Side-chain edits in a minibinder against an SCP domain-containing protein from Rhodobacterales

Target sequence: MRNLLILAVLALAACQPTPPPAPTISMTQAATPSSSMAALINQQRAANGLGPITEDARLSNASRRHAQDMVANDYFSHRGLNGSDLSSRARAAGYTCVAAENIAWGQRTEADVMTAWMNSPGHRRNILLRDAQQFGIGRFDNHWVMLLGRGC

Starting 90-residue binder: MDVYTAAYRLAKAFAGNPSIPAFRLGYPKDVDPEVAEEADREERKIALEKAREFIKALRENGITPEKLAEEDPELGEVYKELEEELEENQ

The two are predicted to dock like this:
């Protein structure tokens, strides 16, 4: 009986206090960092109680072409030199229900341009359009064009 | 020339100059004419304020429309036109 008590005391002293080193659920892991504009837009929309929107290739093509035109012709405007506007450019790309356009110059990353747009009331409102269903994004030589569309 | 293109051209000429603060532009548009008109007025005020800060930085570095025109007469005129627009909208 003395040896059993000694062994029981030693067994209790041998308990491992160290928990596993890899907690996987104790903190909500932030979304994996992404350079995708869709992820950035939808982070902002979700934070504002809105449903996600999807990239539409037609809107992105129209957006890229306008960014290229502004670079090629040294201007910064929603009105193209041929008299085009967001509606006519989107329609030429096959999309009829465009709602809004954000343009920017000088930002070097998608995260930078998203931050700048969300800190601007007009740009922010366009990104947070309740009835937006799609977007397009175009970049050329740090010129940024985003179109917001209603899906018709 | 509108304020957005004037500010853009002037700022682009000094992009990468370490003595001149970085300048960045944004310009939103909505297809609704009434929303677009109000939004355009608000964003124009923001763009003008950014342009004033940029012009102040140019002048603090000794860059004037006349000095710039010695190297680039067209850009010197853009600078002059931008300053005139800024004074009209104070």
């Amino acid at each position: 009986m003395r040896n059993l008590l000694i062994l029981a005391v030693l067994a209790l002293a041998a308990c491992q206090p160290t928990p596993p080193p890899a907690p996987t659920i104790s903190m909500t892991q932030a979304a994996t960092p992404s350079s995708s504009m869709a992820a950035l837009i939808n982070q902002q929309r979700a934070a504002n109680g809105l449903g996600p929107i999807t990239e539409d290739a037609r809107l992105s093509n129209a957006s890229r072409r306008h960014a290229q035109d502004m670079v090629a012709n040294d201007y910064f405007s929603h009105r193209g030199l041929n008299g085009s506007d967001l509606s006519s450019r989107a329609r030429a790309a096959g999309y009829t229900c465009v709602a809004a356009e954000n343009i920017a110059w000088g930002q070097r990353t998608e995260a930078d341009v998203m931050t700048a747009w969300m800190n601007s009331p007009g740009h922010r409102r366009n990104i947070l359009l309740r009835d937006a269903q799609q977007f397009g994004i175009g970049r050329f030589d740090n010129h940024w064009v985003m179109l917001l569309g209603r899906g018709c | 020339m509108d304020v957005y293109t004037a500010a853009y051209r002037l700022a682009k000429a000094f992009a990468g100059n370490p003595s001149i603060p970085a300048f960045r532009l944004g310009y939103p548009k909505d297809v609704d004419p009434e929303v677009a008109e109000e939004a355009d007025r608000e964003e124009r005020k923001i763009a003008l304020e950014k342009a004033r800060e940029f012009i102040k930085a140019l002048r603090e570095n000794g860059i004037t429309p006349e000095k710039l025109a010695e190297e680039d007469p067209e850009l010197g005129e853009v600078y002059k036109e931008l300053e005139e627009e800024l004074e009209e909208n104070q």

All structures and outcomes described here were computed, and no affinity was measured.

1. The first mutant had serine in place of Gly26 and tyrosine in place of Lys29, both in the binder's first strand, and it outperformed the starting design in silico. Ser26 rested against target Ala104 and His123, which glycine had only grazed. Tyr29 kept the lysine's contact with target His78 and its main-chain hydrogen bonds to Glu101 and Asn126, while also reaching the nonpolar Leu86. Fuller packing probably outweighed the loss of a hydrogen bond from binder Tyr8 to target His143, although neither edit could be credited alone. This mutant became the baseline.

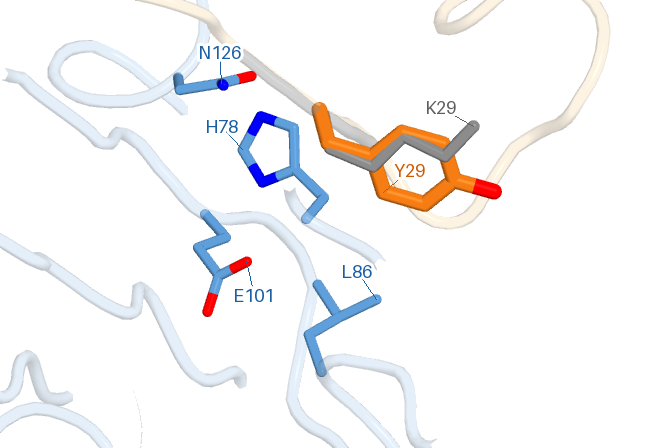
Tyrosine (orange) in place of Lys29 (gray), with target His78, Leu86, Glu101 and Asn126 (blue). In every panel, a dashed line is a polar contact in that particular model; only those that persist from model to model count as bonds in the text.

2. Isoleucine in place of Leu25 in the strand, with glutamate in place of Ala39 in the second helix, outperformed the baseline in silico. Leucine had leaned on target Phe76 and paired with the backbone of Trp105; isoleucine, whose branched shape suits strands, did both and also lay against Trp105. Where alanine had scarcely reached the target, Glu39 met Gly122 and formed a salt bridge with Arg125. Binder Phe23 also settled against Trp105 and Tyr8 regained its hydrogen bond, though Tyr4 left Phe76. Both edits were carried into the new baseline.

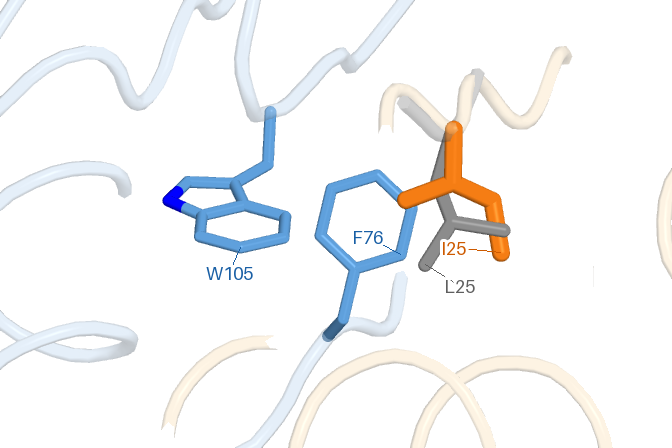
Isoleucine in place of Leu25, with target Phe76 and Trp105.

3. With leucine in place of Pro28 in the strand and phenylalanine in place of Val35 in the second helix, the mutant underperformed the baseline in silico by a wide margin. Leu28 retained proline's contacts with target His78, Gly122 and His123, and Phe35 lay more fully against Arg125 than valine had. Binder Phe23 lost Trp105, but the contacts otherwise offered little explanation. Proline's ring restricts the backbone and may have held the strand in a favorable shape.

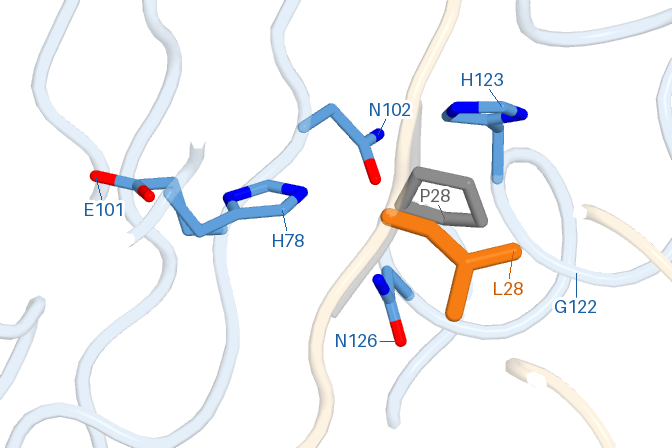
Leucine in place of Pro28, with target His78, Gly122, His123 and nearby residues.

4. Leucine in place of Glu42 and methionine in place of Glu43, both in the second helix, underperformed in silico. Glu42 had formed a salt bridge with target Arg125, whereas leucine made no lasting contact. Glu43 had hydrogen-bonded to Ser120 and rested on His123, both of which methionine merely brushed. This polar patch of the target apparently gave nonpolar side chains little to replace those bonds with.

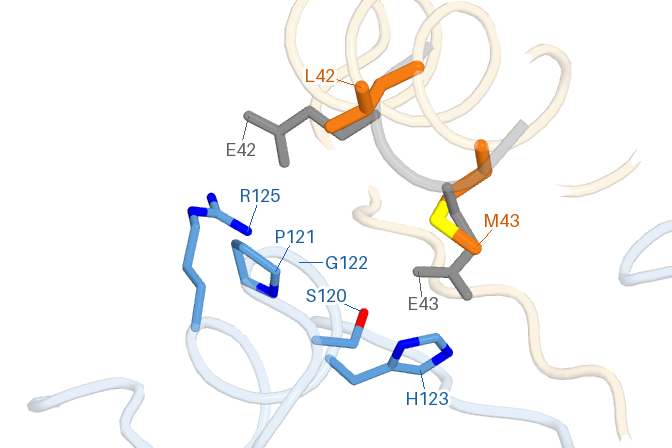
Leucine and methionine in place of Glu42 and Glu43, with target Ser120, His123 and Arg125.

5. A mutant with lysine in place of Tyr8 in the first helix and isoleucine in place of Glu39 performed about as well as the baseline in silico and was not retained. Like tyrosine, Lys8 lay along target Phe76 and Trp105 and hydrogen-bonded to His143. It also formed a salt bridge with Asp74 and bonded to the Tyr75 backbone. Ile39 touched Gly122 and Arg125 but could not form a salt bridge. A gain at one position may have offset a loss at the other, or both edits may have been neutral.

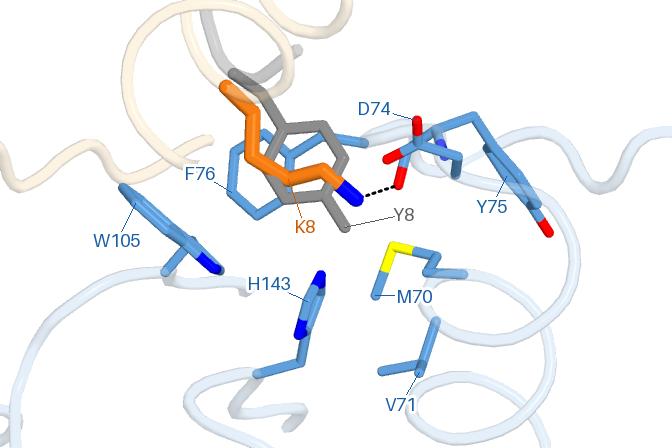
Lysine in place of Tyr8, with target Asp74, Tyr75, Phe76, Trp105 and His143.

6. Tryptophan in place of Ile25, together with aspartate in place of Val35, underperformed severely in silico. Trp25 lost isoleucine's contact with target Phe76 and its backbone bond to Trp105, only skimming Trp105 and Gln107. Asp35 gave up valine's faint contact with Arg125. Binder Phe23, Ser26 and Pro28 each lost a contact too, suggesting that the bulky ring displaced the strand. New salt bridges from binder Glu37 and Asp40 to Arg125 did not compensate.

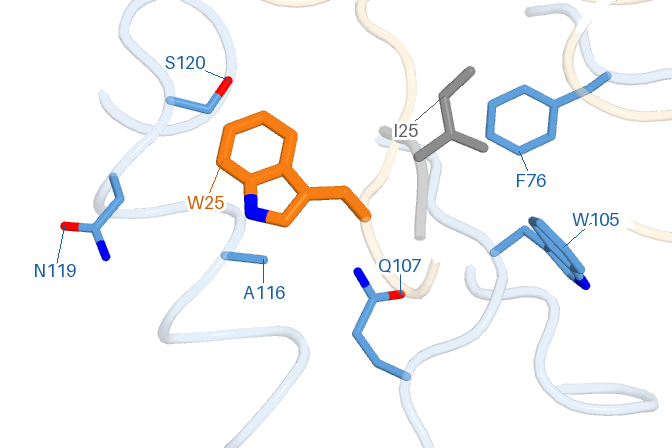
Tryptophan in place of Ile25, with target Phe76, Trp105, Gln107 and nearby residues.

7. Alanine in place of Tyr27 and methionine in place of Tyr29 left performance in silico essentially unchanged, and the baseline stood. Ala27 lost the ring's packing against target Phe76, Ser77 and His78 but kept its contact with Ile103 and its main-chain bonds to His78, Ile103 and His123. Met29 reproduced the tyrosine's contacts, including Leu86. This stretch of strand seemed to depend more on its backbone than on aromatic rings.

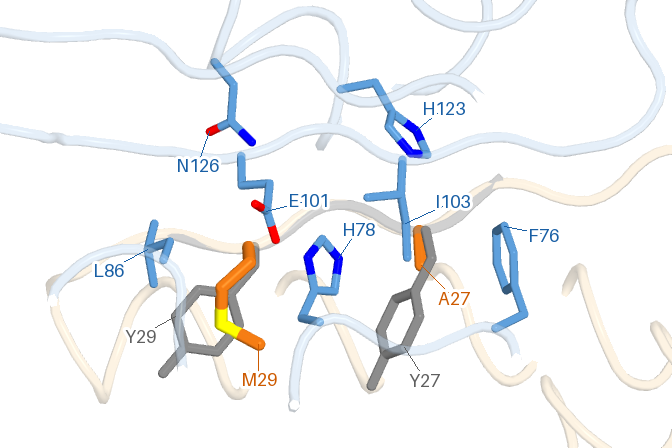
Alanine and methionine in place of Tyr27 and Tyr29, with target Phe76, His78, Leu86 and Ile103.

8. The mutant with valine in place of Ile25 and isoleucine in place of Val31, in the loop after the strand, underperformed in silico. Ile31 matched valine's packing with target Leu86 and Ala99 and its backbone bond to Ala99. Val25, one carbon smaller than isoleucine, kept Phe76 and the backbone pairing but no longer rested against Trp105, and neither did binder Phe23. Thinner coverage of that tryptophan was the likelier cause, though the edits were not separated.

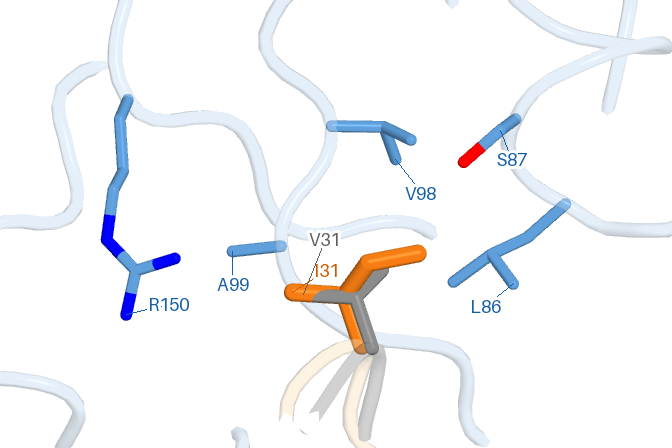
Isoleucine in place of Val31, with target Leu86, Ala99 and nearby residues.

9. Asparagine in place of Ala11 in the first helix and arginine in place of Glu39 produced a mutant that greatly underperformed in silico. Arg39 gained a hydrogen bond to target Asn126 but put a positive charge beside Arg125, presumably turning attraction into repulsion. Asn11 still touched Trp105, now with a larger, polar side chain, while binder Phe23 lost Trp105 and Tyr27 lost Phe76. Either edit could have contributed.

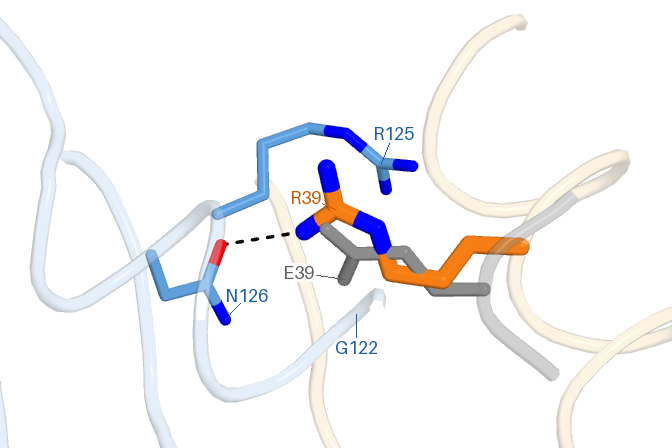
Arginine in place of Glu39, with target Gly122, Arg125 and Asn126.

10. Serine in place of Thr5 in the first helix, with phenylalanine in place of Tyr29, roughly matched the baseline in silico and was not carried forward. Phe29 kept all the tyrosine's contacts, suggesting that the hydroxyl was dispensable. Ser5 lost threonine's contact with target Tyr75 and its hydrogen bond to the Phe76 backbone. Binder Arg9 released target Asp74, but Tyr8 and Lys12 engaged it further and Tyr4 met Phe76, which may have compensated.

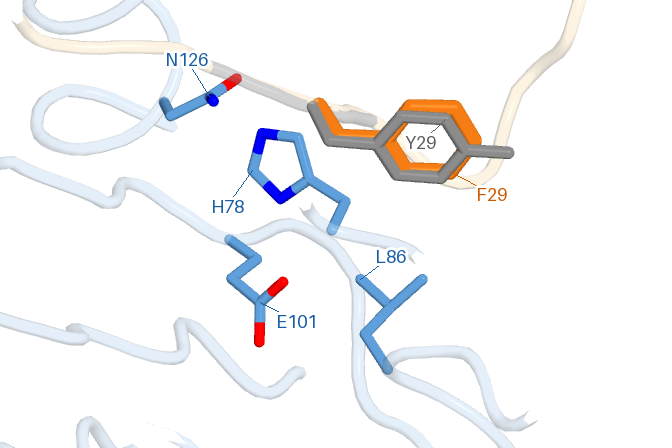
Phenylalanine in place of Tyr29, with target His78, Leu86, Glu101 and Asn126.

11. With leucine in place of Tyr27 and histidine in place of Pro28, the design underperformed the baseline in silico. Leu27 still met target Phe76, His78 and Ile103 but lost Ser77 and the main-chain bond to His78. His28 preserved proline's contacts, while in the second helix Glu39 lost target Gly122 and Glu43 its bond to Ser120. Since alanine had been tolerated at position 27, removing proline was the stronger suspect, although leucine may have carried its own cost.

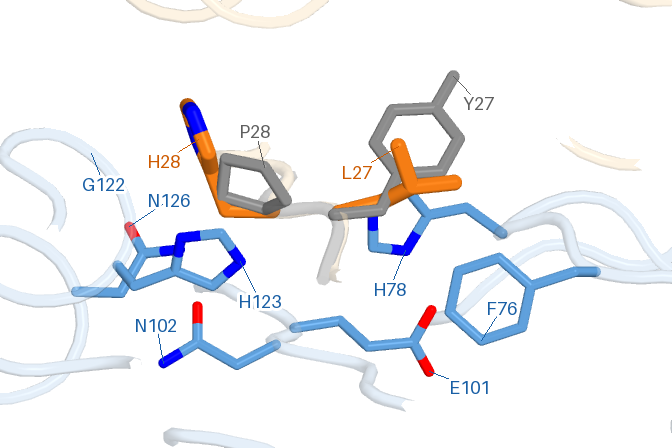
Leucine and histidine in place of Tyr27 and Pro28, with target Phe76, His78, Gly122 and His123.

12. Glutamine in place of Ala15, in the loop after the first helix, and histidine in place of Pro28 underperformed markedly in silico. Gln15 touched target Trp105, as alanine had, and His28 kept proline's contacts while adding a main-chain bond to His123. Elsewhere, binder Tyr8 lost its bond to His143 and Glu39 again lost Gly122. These modest changes did not account for so large a decline.

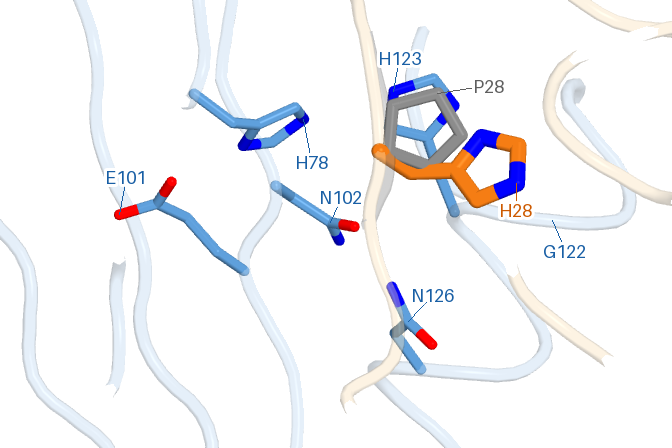
Histidine in place of Pro28, with target His78, Gly122, His123 and nearby residues.

13. Valine in place of Thr5 and phenylalanine in place of Tyr8, each removing a hydroxyl from the first helix, underperformed heavily in silico. Val5 let go of target Tyr75 and Phe76. Phe8 kept tyrosine's packing but could not hydrogen-bond to His143. Binder Arg9 also lost Asp74, and Phe23 lost Trp105. Because Ser5 had shed similar contacts without evident penalty, the missing polar group at position 8, or the combined loss, probably mattered more.

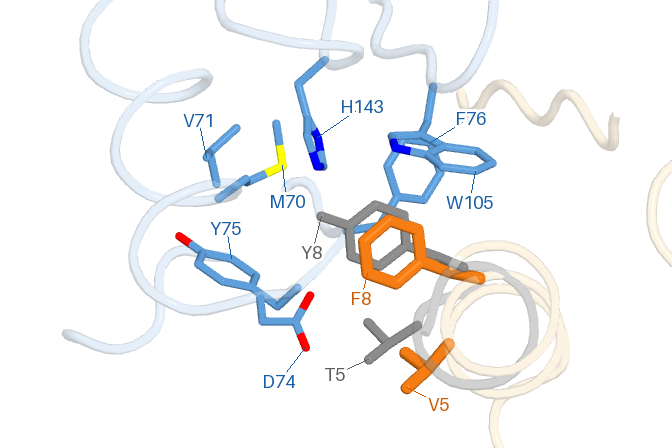
Valine and phenylalanine in place of Thr5 and Tyr8, with target Tyr75, Phe76 and His143.

14. A mutant carrying methionine in place of Tyr8 and leucine in place of Lys12, both in the first helix, underperformed drastically in silico. Its position on the target could not be predicted reliably, so no new contacts could be assigned. Methionine lacked the hydroxyl that had bonded to target His143, and leucine lacked the charge that had paired with Asp74. Losing both may have unmoored the helix.

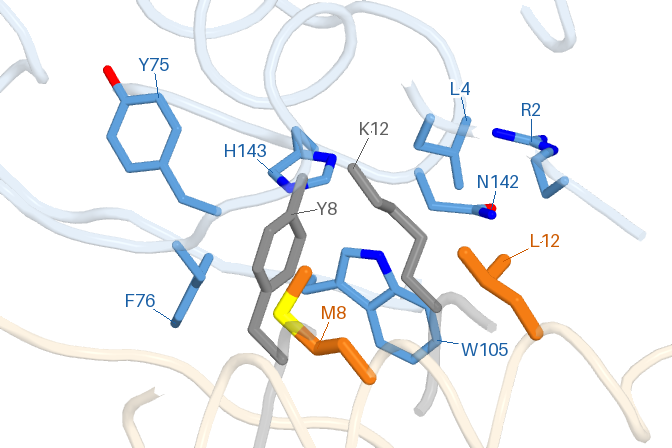
Methionine and leucine in place of Tyr8 and Lys12, with target Tyr75, Phe76, Trp105 and His143.

15. Leucine in place of Pro28 and asparagine in place of Glu38, in the second helix, underperformed the baseline in silico by a large margin. Neither residue at position 38 held a contact with the target. Leu28 kept proline's contacts, but binder Phe23 lost Trp105 and Ser26 lost Ala104. Every mutant lacking Pro28 had fallen behind, which supported a role for proline in shaping the strand, although it was never replaced alone.

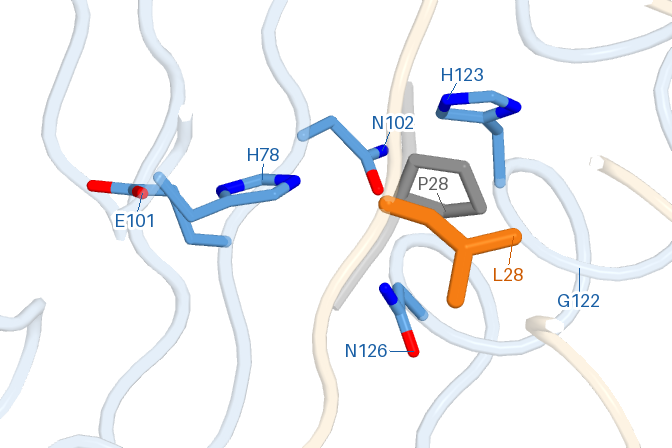
Leucine in place of Pro28, with target His78, Gly122, His123 and nearby residues.

The best design was the second mutant, carrying Ile25, Ser26, Tyr29 and Glu39. It far outperformed the starting design in silico, and its interface was predicted with confidence.

Final sequence: MDVYTAAYRLAKAFAGNPSIPAFRISYPYDVDPEVAEEEDREERKIALEKAREFIKALRENGITPEKLAEEDPELGEVYKELEEELEENQ

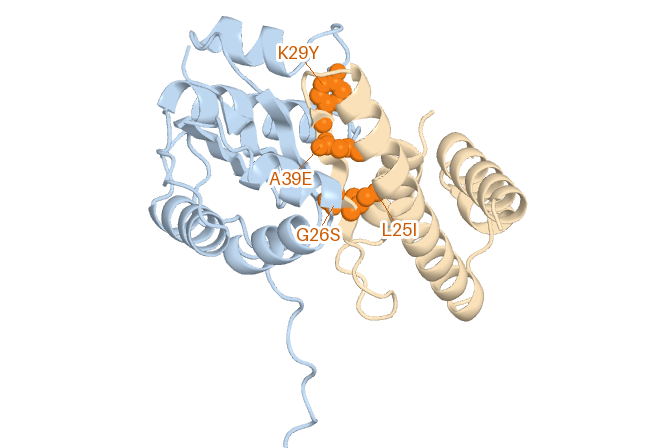
The final complex, with the target in pale blue, the binder in pale orange and side chains that differ from the start as orange spheres.

Overall, the predictions favored a binder whose strand and following loop paired with the target backbone at Trp105, Ile103, Glu101 and Ala99. Along that strand, they favored isoleucine at position 25 against target Phe76 and Trp105, serine at 26, proline at 28, and tyrosine, phenylalanine or methionine at 29 to reach Leu86. Position 27 could be as small as alanine. In the binder's first helix, the preferred pattern was a long hydrogen-bonding side chain at 8, tyrosine or lysine, directed at target His143, with Lys12 beside Asp74. Alanines at 11 and 15 and Phe23 helped cover target Trp105. In the second helix, glutamates at 39, 42 and 43 suited target Arg125 and Ser120, although isoleucine was tolerated at 39 alongside Lys8.

Judging from paired edits, the predictions disfavored replacing Pro28, placing tryptophan or valine at 25, putting a positive charge at 39 beside target Arg125, and using nonpolar residues at 8 and 12 or at 42 and 43.